The target is the chemotaxis protein CheW from Alicyclobacillus.

Target sequence: MSDFQAVVFRLGEYQFAADARQVVSIERCAAVQPVPGTLPSIKGVVSRGDEVLPVFDLAEQFGYVSGRDGDQLERSETKLVVVNTDGCKVALAVDDVIDIVQLDDERMVPPPDLVGGVEARYLLGVVGGPEKPVVLMNLERVLSDVQVAQLKQVQERVRG

The starting design is a 64-residue minibinder: MSEEEREELERAYRWLEEKAEEYYRRYAGDERRRRKFRELERILRENPGFFRFFYAVLRSLANQ

The two are predicted to dock like this:
Amino acid sequence: MSDFQAVVFRLGEYQFAADARQVVSIERCAAVQPVPGTLPSIKGVVSRGDEVLPVFDLAEQFGYVSGRDGDQLERSETKLVVVNTDGCKVALAVDDVIDIVQLDDERMVPPPDLVGGVEARYLLGVVGGPEKPVVLMNLERVLSDVQVAQLKQVQERVRG
Amino acid sequence: MSEEEREELERAYRWLEEKAEEYYRRYAGDERRRRKFRELERILRENPGFFRFFYAVLRSLANQ
């Protein structure tokens, strides 16, 4: 596998990365419209031209924060990392986007099969040293089937 | 550290021990892979806060 570019982003104190090819766009978090009756991490929607994108709070998903709403996301340094996950375009809210760096498999510890089969589809490894570890993730697979179904419902409810 | 945080870290250490045993057995004779895994173990053990968070992310994803 050749080198690839990775988008580095922050959730709380910790840094994560994803292959830049998985990222449709990186946007400032603004104009989030809440949608009632959703899973806690689904914070609402944003409009981008003819598209309606659900906003999913990734830091809340991983238990780093809880209870923040769209207004709190808009008042912070929050960025939206827009990805396609299981056929759904979604805006993943992250605490900041830090950099785009060059990575390759030789820099990951350990190689991608660390956690046994299933988990390797979501979490690809750790890069950097003990002073600044960065978790490499597969953002196309980060959401469950239930979460994806809810995101699609949210899109349909707002569109219709 | 809270009681819940300590219990989570203990689960994370047990998980790491189990994965390390599996990994070293699987890659016996592959010094490059074993060296990389030892580096991961060092990173996690030297950073308990990061380790707890790393383990929580894995658990969140594995429960899908």
């Amino acid at each position: 596998m050749s080198d690839f570019q990775a988008v580095v982003f922050r959730l709380g104190e910790y840094q994560f990365a994803a292959d830049a090819r998985q990222v449709v766009s990186i946007e400032r978090c603004a104009a989030v419209q809440p949608v009632p009756g959703t899973l806690p991490s689904i914070k609402g929607v944003v409009s981008r031209g003819d598209e309606v994108l659900p906003v999913f709070d990734l830091a809340e998903q991983f238990g780093y924060v809880s209870g923040r709403d769209g207004d709190q996301l808009e008042r912070s340094e929050t960025k939206l990392v827009v990805v396609n996950t299981d056929g759904c375009k979604v805006a993943l809210a992250v605490d900041d986007v830090i950099d785009i760096v060059q990575l390759d498999d030789e820099r990951m510890v350990p190689p991608p099969d660390l956690v046994g089969g299933v988990e390797a589809r979501y979490l690809l490894g750790v890069v950097g040293g003990p002073e600044k570890p960065v978790v490499l993730m597969n953002l196309e697979r980060v959401l469950s089937d239930v979460q994806v179904a809810q995101l699609k419902q949210v899109q349909e409810r707002v569109r219709g | 550290m809270s009681e819940e945080e300590r219990e989570e870290l203990e689960r994370a250490y047990r998980w790491l021990e189990e994965k390390a045993e599996e990994y070293y057995r699987r890659y016996a004779g592959d010094e490059r892979r074993r060296r990389k895994f030892r580096e991961l173990e060092r990173i996690l053990r030297e950073n308990p806060g990061f380790f707890r968070f790393f383990y929580a992310v894995l658990r969140s994803l594995a429960n899908q």

Its second helix lays F37, L40 and I43 along target residues that include V109, P110, V126 and P133. Its third helix sets F50, F53, F54, V57, L58 and L61 against a largely nonpolar surface containing the target's Y14, F16, F62 and L123. From the first helix, K19 and Y27 hydrogen-bond to the target loop at D113 to V115.

Every structure here is computed, and every statement about binding comes from a prediction rather than a measurement. Each design is compared with the baseline, the best design up to that point.

## Positions 19 and 49

Which is predicted to bind more strongly, K19D+G49R or the starting design? Neither; they look equivalent. D19 loses the lysine's hydrogen bond to the backbone of target V115, while R49 adds a salt bridge to target E13 and keeps the backbone bond to Y14. Loss and gain may cancel.

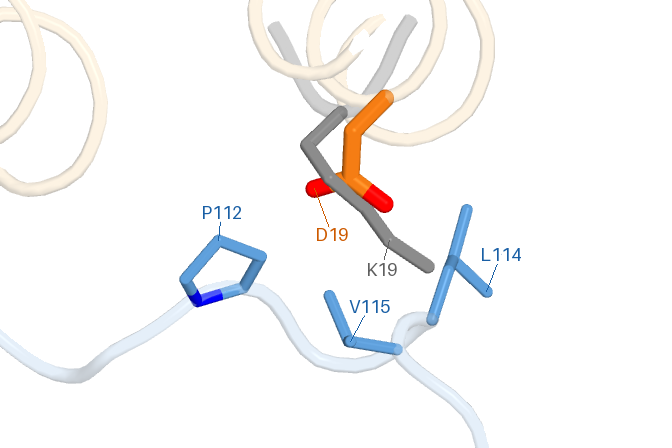
K19D beside target P112, L114 and V115, with the old side chain gray, the new one orange and target residues blue. These views use one predicted model apiece and draw its polar contacts as dashes; the discussion ignores those that don't recur across predictions.

## Positions 26 and 57

Does R26E+V57I do anything to predicted binding? Not really. R26 only grazes target D113, so little contact is lost, and I57 rests on target F62 just as valine does. The baseline stays.

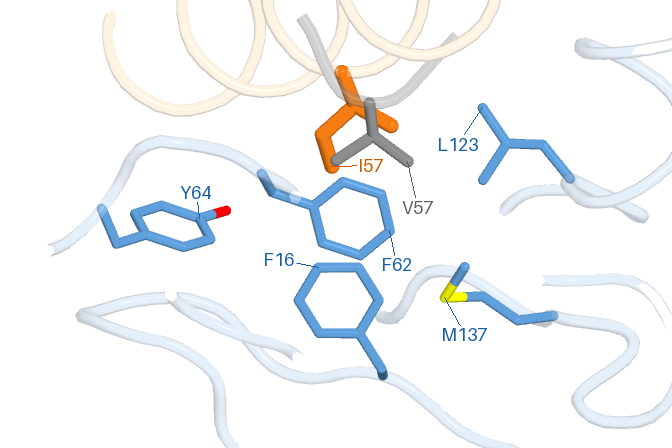
V57I among target F16, F62, Y64 and L123.

## Positions 37 and 43

Is predicted binding increased, decreased or unchanged by F37E+I43V? Decreased, and the binder can no longer be placed reliably. F37 covers target P110 and L114, while I43 meets G129, P130 and P133. A charge on that nonpolar patch is plausibly costly, though the shorter valine may contribute.

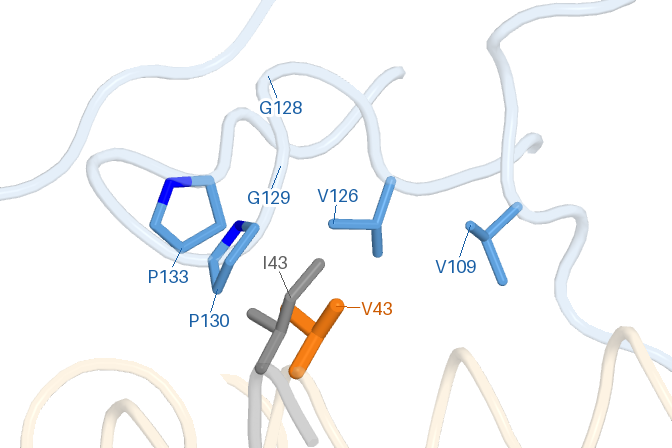
I43V near target V126, G129, P130 and P133.

## Positions 19 and 53

Does K19E+F53M reduce predicted binding? No, it increases it, and this design becomes the baseline. E19 lets go of target V115. M53 keeps the phenylalanine's contacts with target Y14, F16 and Y64 and adds V135, while the binder's V57 and L61 now reach target L123. Flexible methionine may let the third helix settle more closely, although its effect is not isolated.

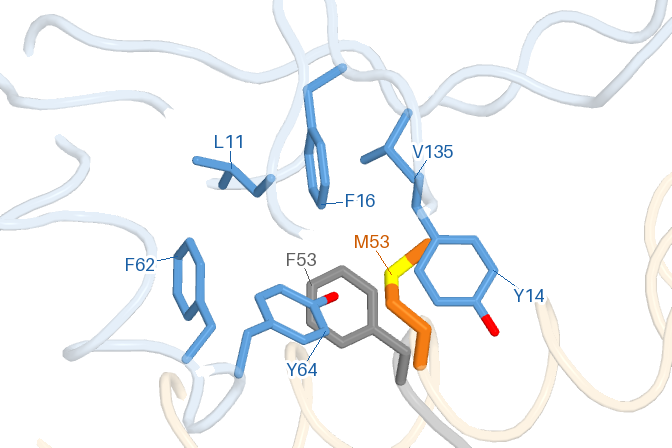
F53M among target Y14, F16, Y64 and V135.

## Positions 40 and 57

Is L40M+V57T expected to make a weaker binder? Yes, so both changes are dropped. L40 touches target V109, P110 and V126, but M40 retains only V109. T57 keeps valine's contacts and adds a hydrogen bond to target Y64. That bond may not repay the lost packing, or the cost of placing a hydroxyl among nonpolar groups.

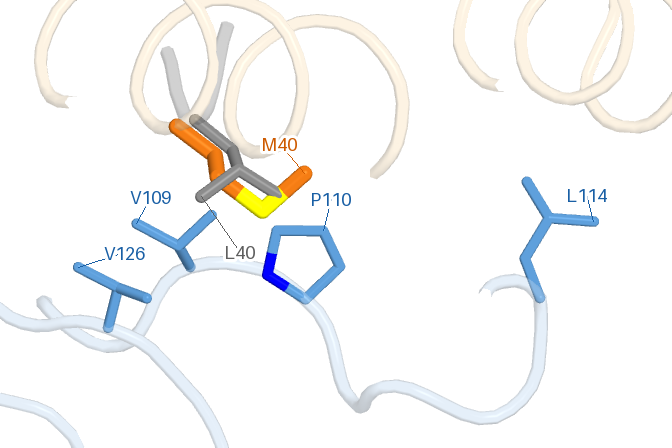
L40M beside target V109, P110 and V126.

## Positions 57 and 58

Does V57L+L58F gain or lose predicted affinity? Neither, and the baseline stands. L57 keeps target F62 but loses L123, while F58 keeps L123 but loses V115. The binder's L61 and Q64 also shed contacts. The extra bulk seems tolerated without adding anything.

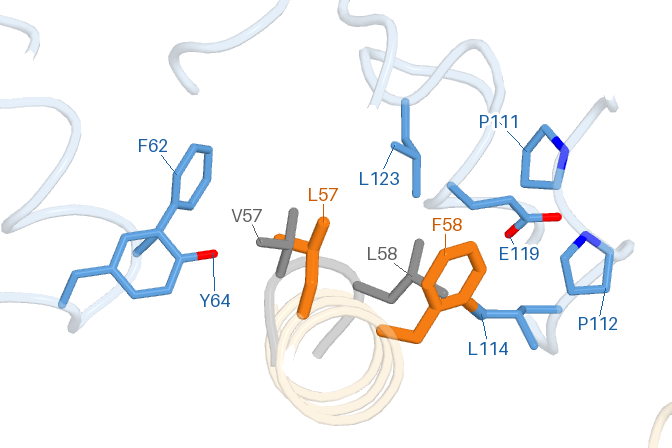
V57L+L58F near target F62, L114 and L123.

## Positions 15 and 36

How does W15I+K36F rank against the baseline? The baseline is predicted to bind far more strongly, and the variant has no dependable bound arrangement. K36 donates a hydrogen bond to the backbone of target M108, which phenylalanine cannot do. W15 only brushes target V115, but its large ring could support the binder's fold, so either change may be responsible.

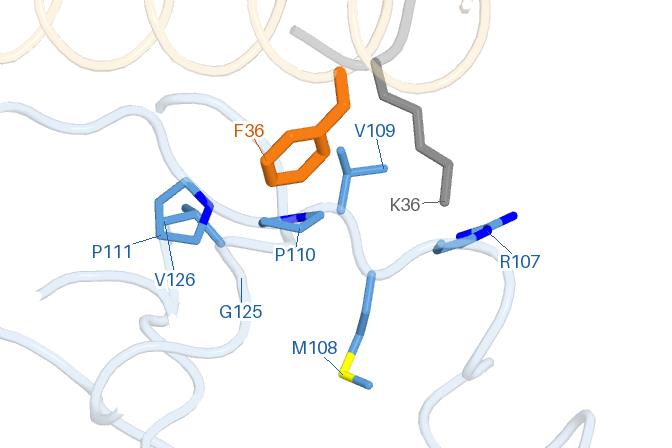
K36F beside target M108, V109, P110 and P111.

## Positions 26 and 62

Does R26E+A62I affect predicted binding at all? Yes, it strengthens it, and both changes carry forward. Alanine scarcely reaches the target, whereas I62 rests against target Y122. E26 makes no lasting contact and was part of a neutral design earlier, so the added nonpolar surface at 62 is the likelier cause. The binder's Q64 also gains a hydrogen bond to target Q61, though its E19 now lies near the like-charged target E119.

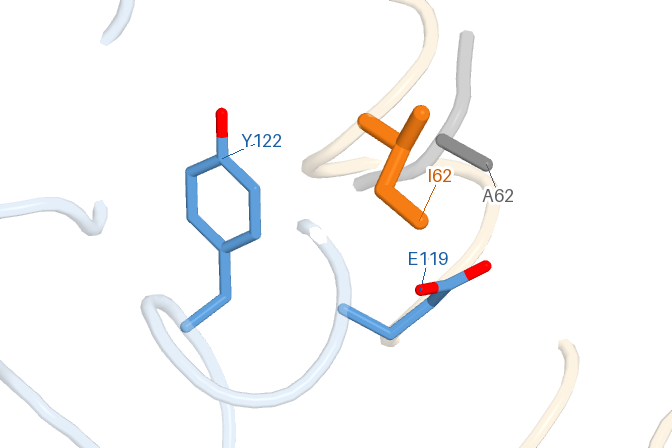
A62I beside target E119 and Y122.

## Positions 40 and 50

Does L40M+F50V raise predicted binding, lower it or leave it unchanged? It lowers it sharply, leaving the binder's placement uncertain. F50 spans target Y14, V126, P133, V134 and V135, a space valine is probably too small to fill. L40M also appeared in an earlier loss, so it may share the blame.

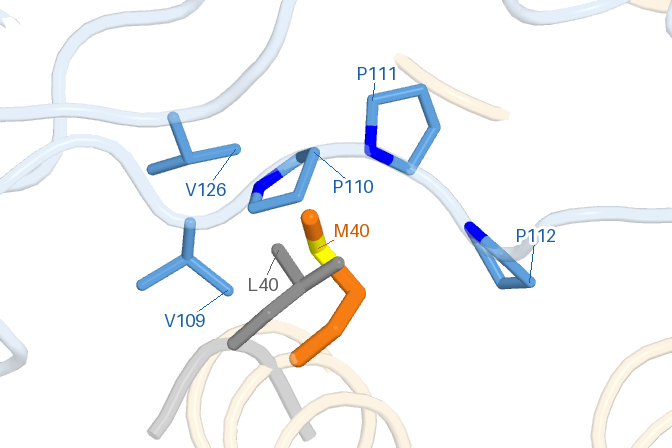
L40M near target V109, P110 and V126.

## Positions 40 and 54

Does L40A+F54L reduce predicted binding? Yes, greatly, and no reliable complex emerges. In the baseline, L40 touches target V109 and V126, and F54 touches L123, V126 and V135. Shrinking both probably leaves a gap around V126, in the middle of the interface.

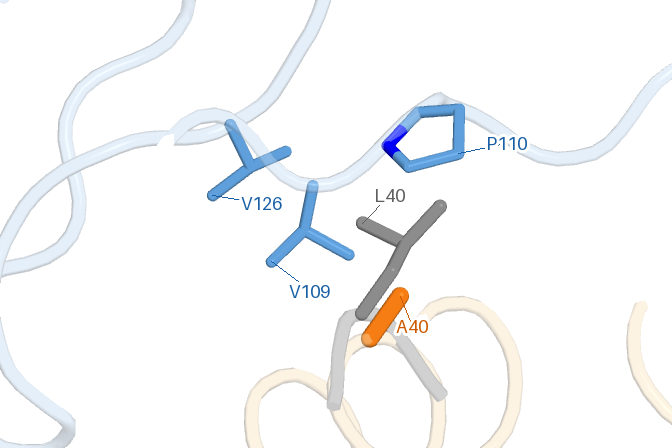
L40A beside target V109, P110 and V126.

## Positions 26 and 44

Would E26R+L44F make a weaker binder? It is predicted to be stronger, in fact, and becomes the baseline. The restored R26 only skims target D113, L114 and V115, and neither leucine nor phenylalanine at 44 holds a steady target contact here. The contacts do not explain the gain; F44 might improve packing within the binder.

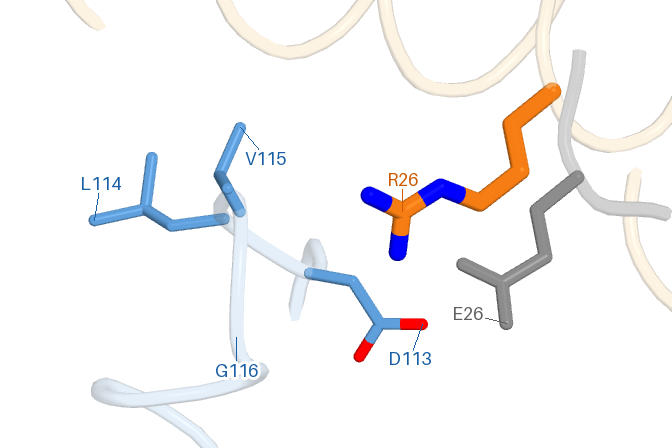
E26R near target D113, L114 and V115.

## Positions 27 and 44

Does Y27H+F44L gain or lose predicted affinity? It loses affinity and is set aside. The shorter H27 lacks tyrosine's hydrogen bond to target D113. L44 has no steady target contact, but the binder's N47 and F50 lose touch with target P133 and V134, respectively. This fits an indirect role for F44 without establishing one.

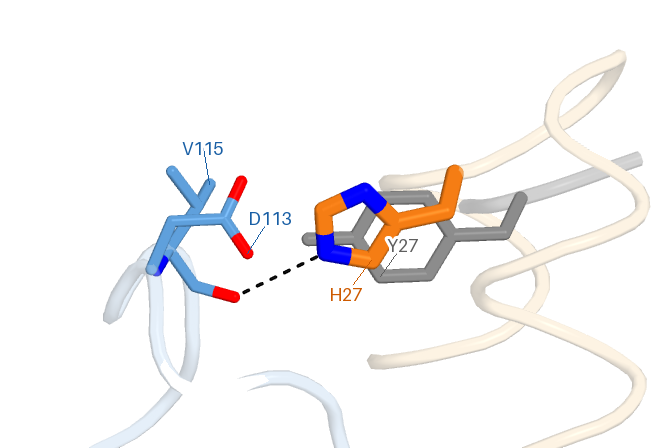
Y27H near target D113 and V115.

## Positions 19 and 60

Which is predicted to bind more strongly, E19K+S60L or the baseline? The variant, which takes over as the baseline. K19 replaces a like-charge pairing with a salt bridge to target E119, a different partner from its original V115. L60 lies against target Q61 and F62, which serine hardly reaches. Both changes are plausible contributors.

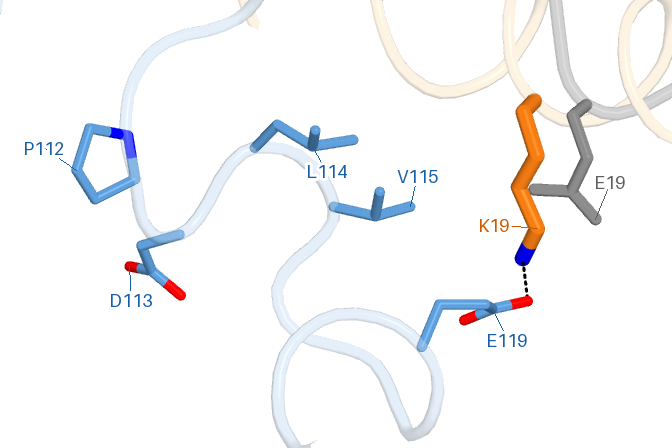
E19K near target P112, L114 and E119.

## Positions 61 and 62

Does L61F+I62A do anything to predicted binding? Yes, it weakens it. F61 keeps target Y122 and trades V142 for F62, L123 and M137, but A62 gives up isoleucine's hold on target V118, E119 and Y122. The binder's K19 salt bridge also disappears, and M53 and F54 leave target V135. A larger ring apparently cannot offset these losses, and may cause some.

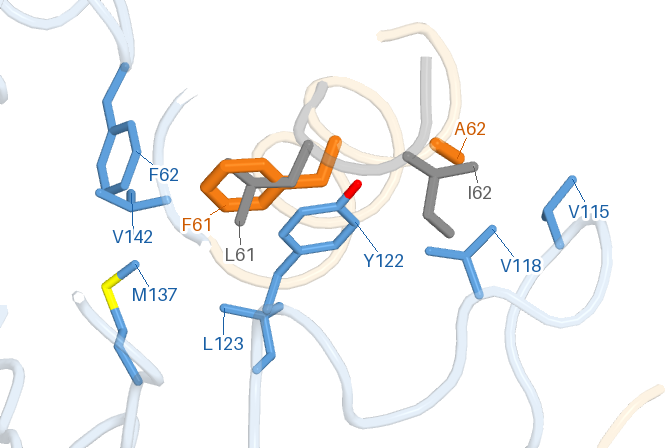
L61F+I62A among target F62, V118, Y122, L123 and V142.

## Positions 53 and 62

Is predicted binding increased, decreased or unchanged by M53Q+I62A? Decreased, by a wide margin. A62 again loses its target contacts. Q53 keeps target Y14 but leaves F16 and V135, and the binder's G49 and F50 both disengage from Y14. Glutamine is about as long as methionine, so its polar amide is the likely mismatch with this nonpolar site.

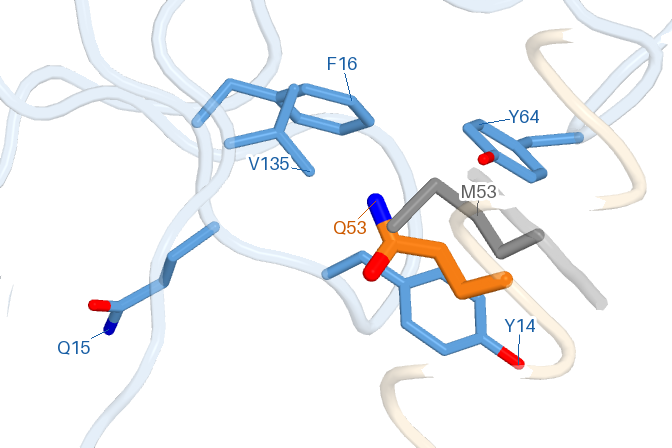
M53Q among target Y14, F16 and V135.

## Positions 23 and 27

Does Y23I+Y27I reduce predicted binding? No, binding holds, and the baseline is kept. Both isoleucines touch target L114, and the binder's R26 gains a hydrogen bond to that residue's backbone. Y27 only grazes the target in this baseline, so its earlier bond to D113 appears dispensable.

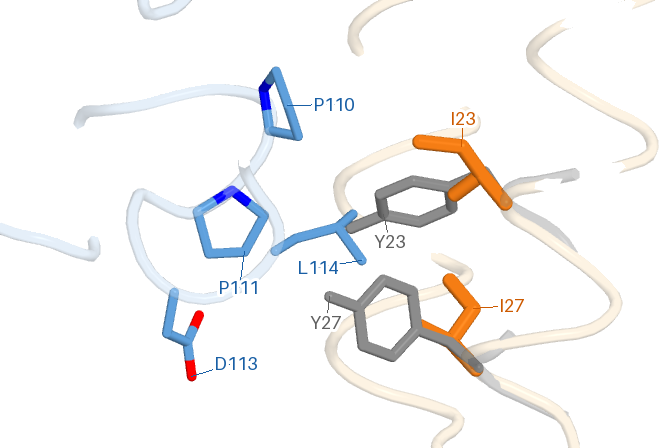
Y23I+Y27I near target D113 and L114.

## Positions 37 and 46

Is F37M+E46A expected to bind more weakly? No, it looks equivalent and is not carried forward. M37 exchanges target P110 and L114 for P112, and A46 gives up only a glancing touch on target P130. Set beside the loss with F37E+I43V, this suggests that nonpolar character matters more at 37 than a ring does.

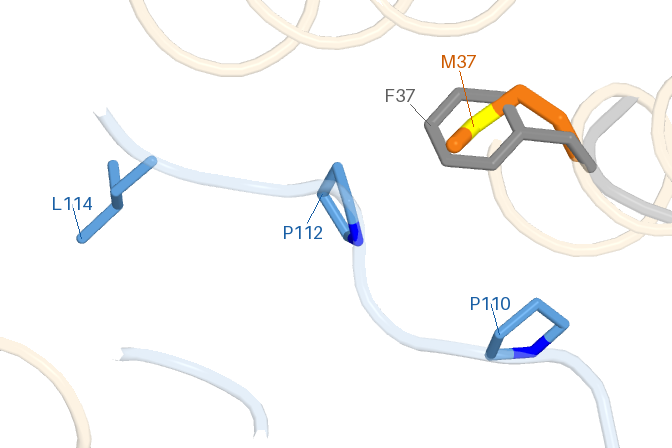
F37M beside target P110, P112 and L114.

## Positions 32 and 50

Does R32N+F50V gain or lose predicted affinity? It loses a great deal. N32 cannot keep arginine's salt bridge to target E106. V50 leaves target Y14 and V126 and barely reaches P133 and V135. The binder shifts, gaining first-helix contacts but losing the G49 backbone bond and the K19 salt bridge. Both designs containing F50V fall steeply, which implicates the missing ring, though it is never tested alone.

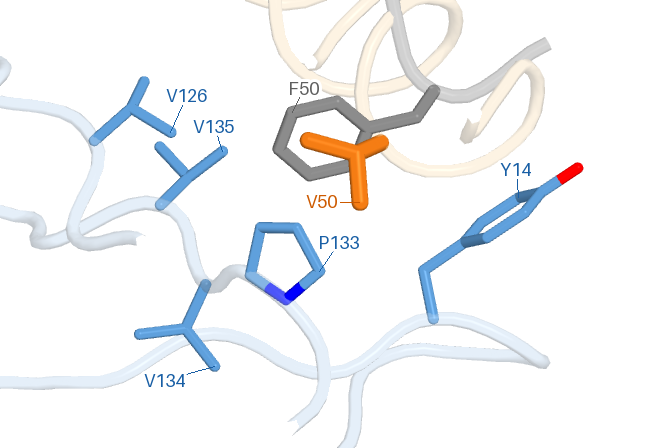
F50V among target Y14, V126, P133 and V135.

## What the target wants

The best design is the baseline reached with E19K+S60L: MSEEEREELERAYRWLEEKAEEYYRRYAGDERRRRKFRELERIFRENPGFFRMFYAVLRLLINQ

It differs from the start by L44F+F53M+S60L+A62I, since positions 19 and 26 have returned to their original residues. It is predicted to bind far more strongly than the start, with a confidently modelled interface.

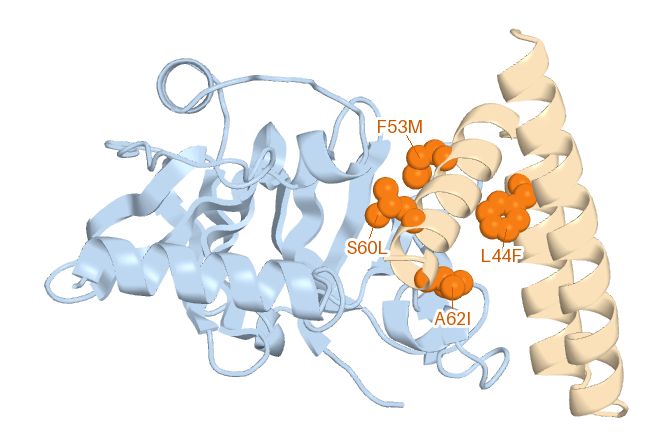
The whole final complex, with the target pale blue, the binder pale orange and side chains that differ from the start as orange spheres.

Because changes come in pairs, preferences at single positions remain inferences. The predictions favor a well-filled nonpolar center: the binder's L40, F50 and F54 around target V126, and M53 against target Y14, F16 and V135. They favor F44, which touches target V126 in the final model, and nonpolar side chains at the end of the third helix, with L60 on target Q61 and F62 and I62 on target V118, E119 and Y122. Binder positions 23, 27, 37, 57 and 58 accept some nonpolar substitutions.

Around the rim, the best model pairs the binder's K19 with target E119 and R32 with target E106. It bonds K36 to the target backbone around M108, and the G49 backbone to target Y14. The preferred charge at 19 and 26 is less certain, since either sign appears in improved designs.

The predictions argue against shrinking binder positions 40, 50, 54 or 62, using methionine at 40, removing the hydrogen-bond donor at 36, or placing polar or charged groups at 37, 53 or 57.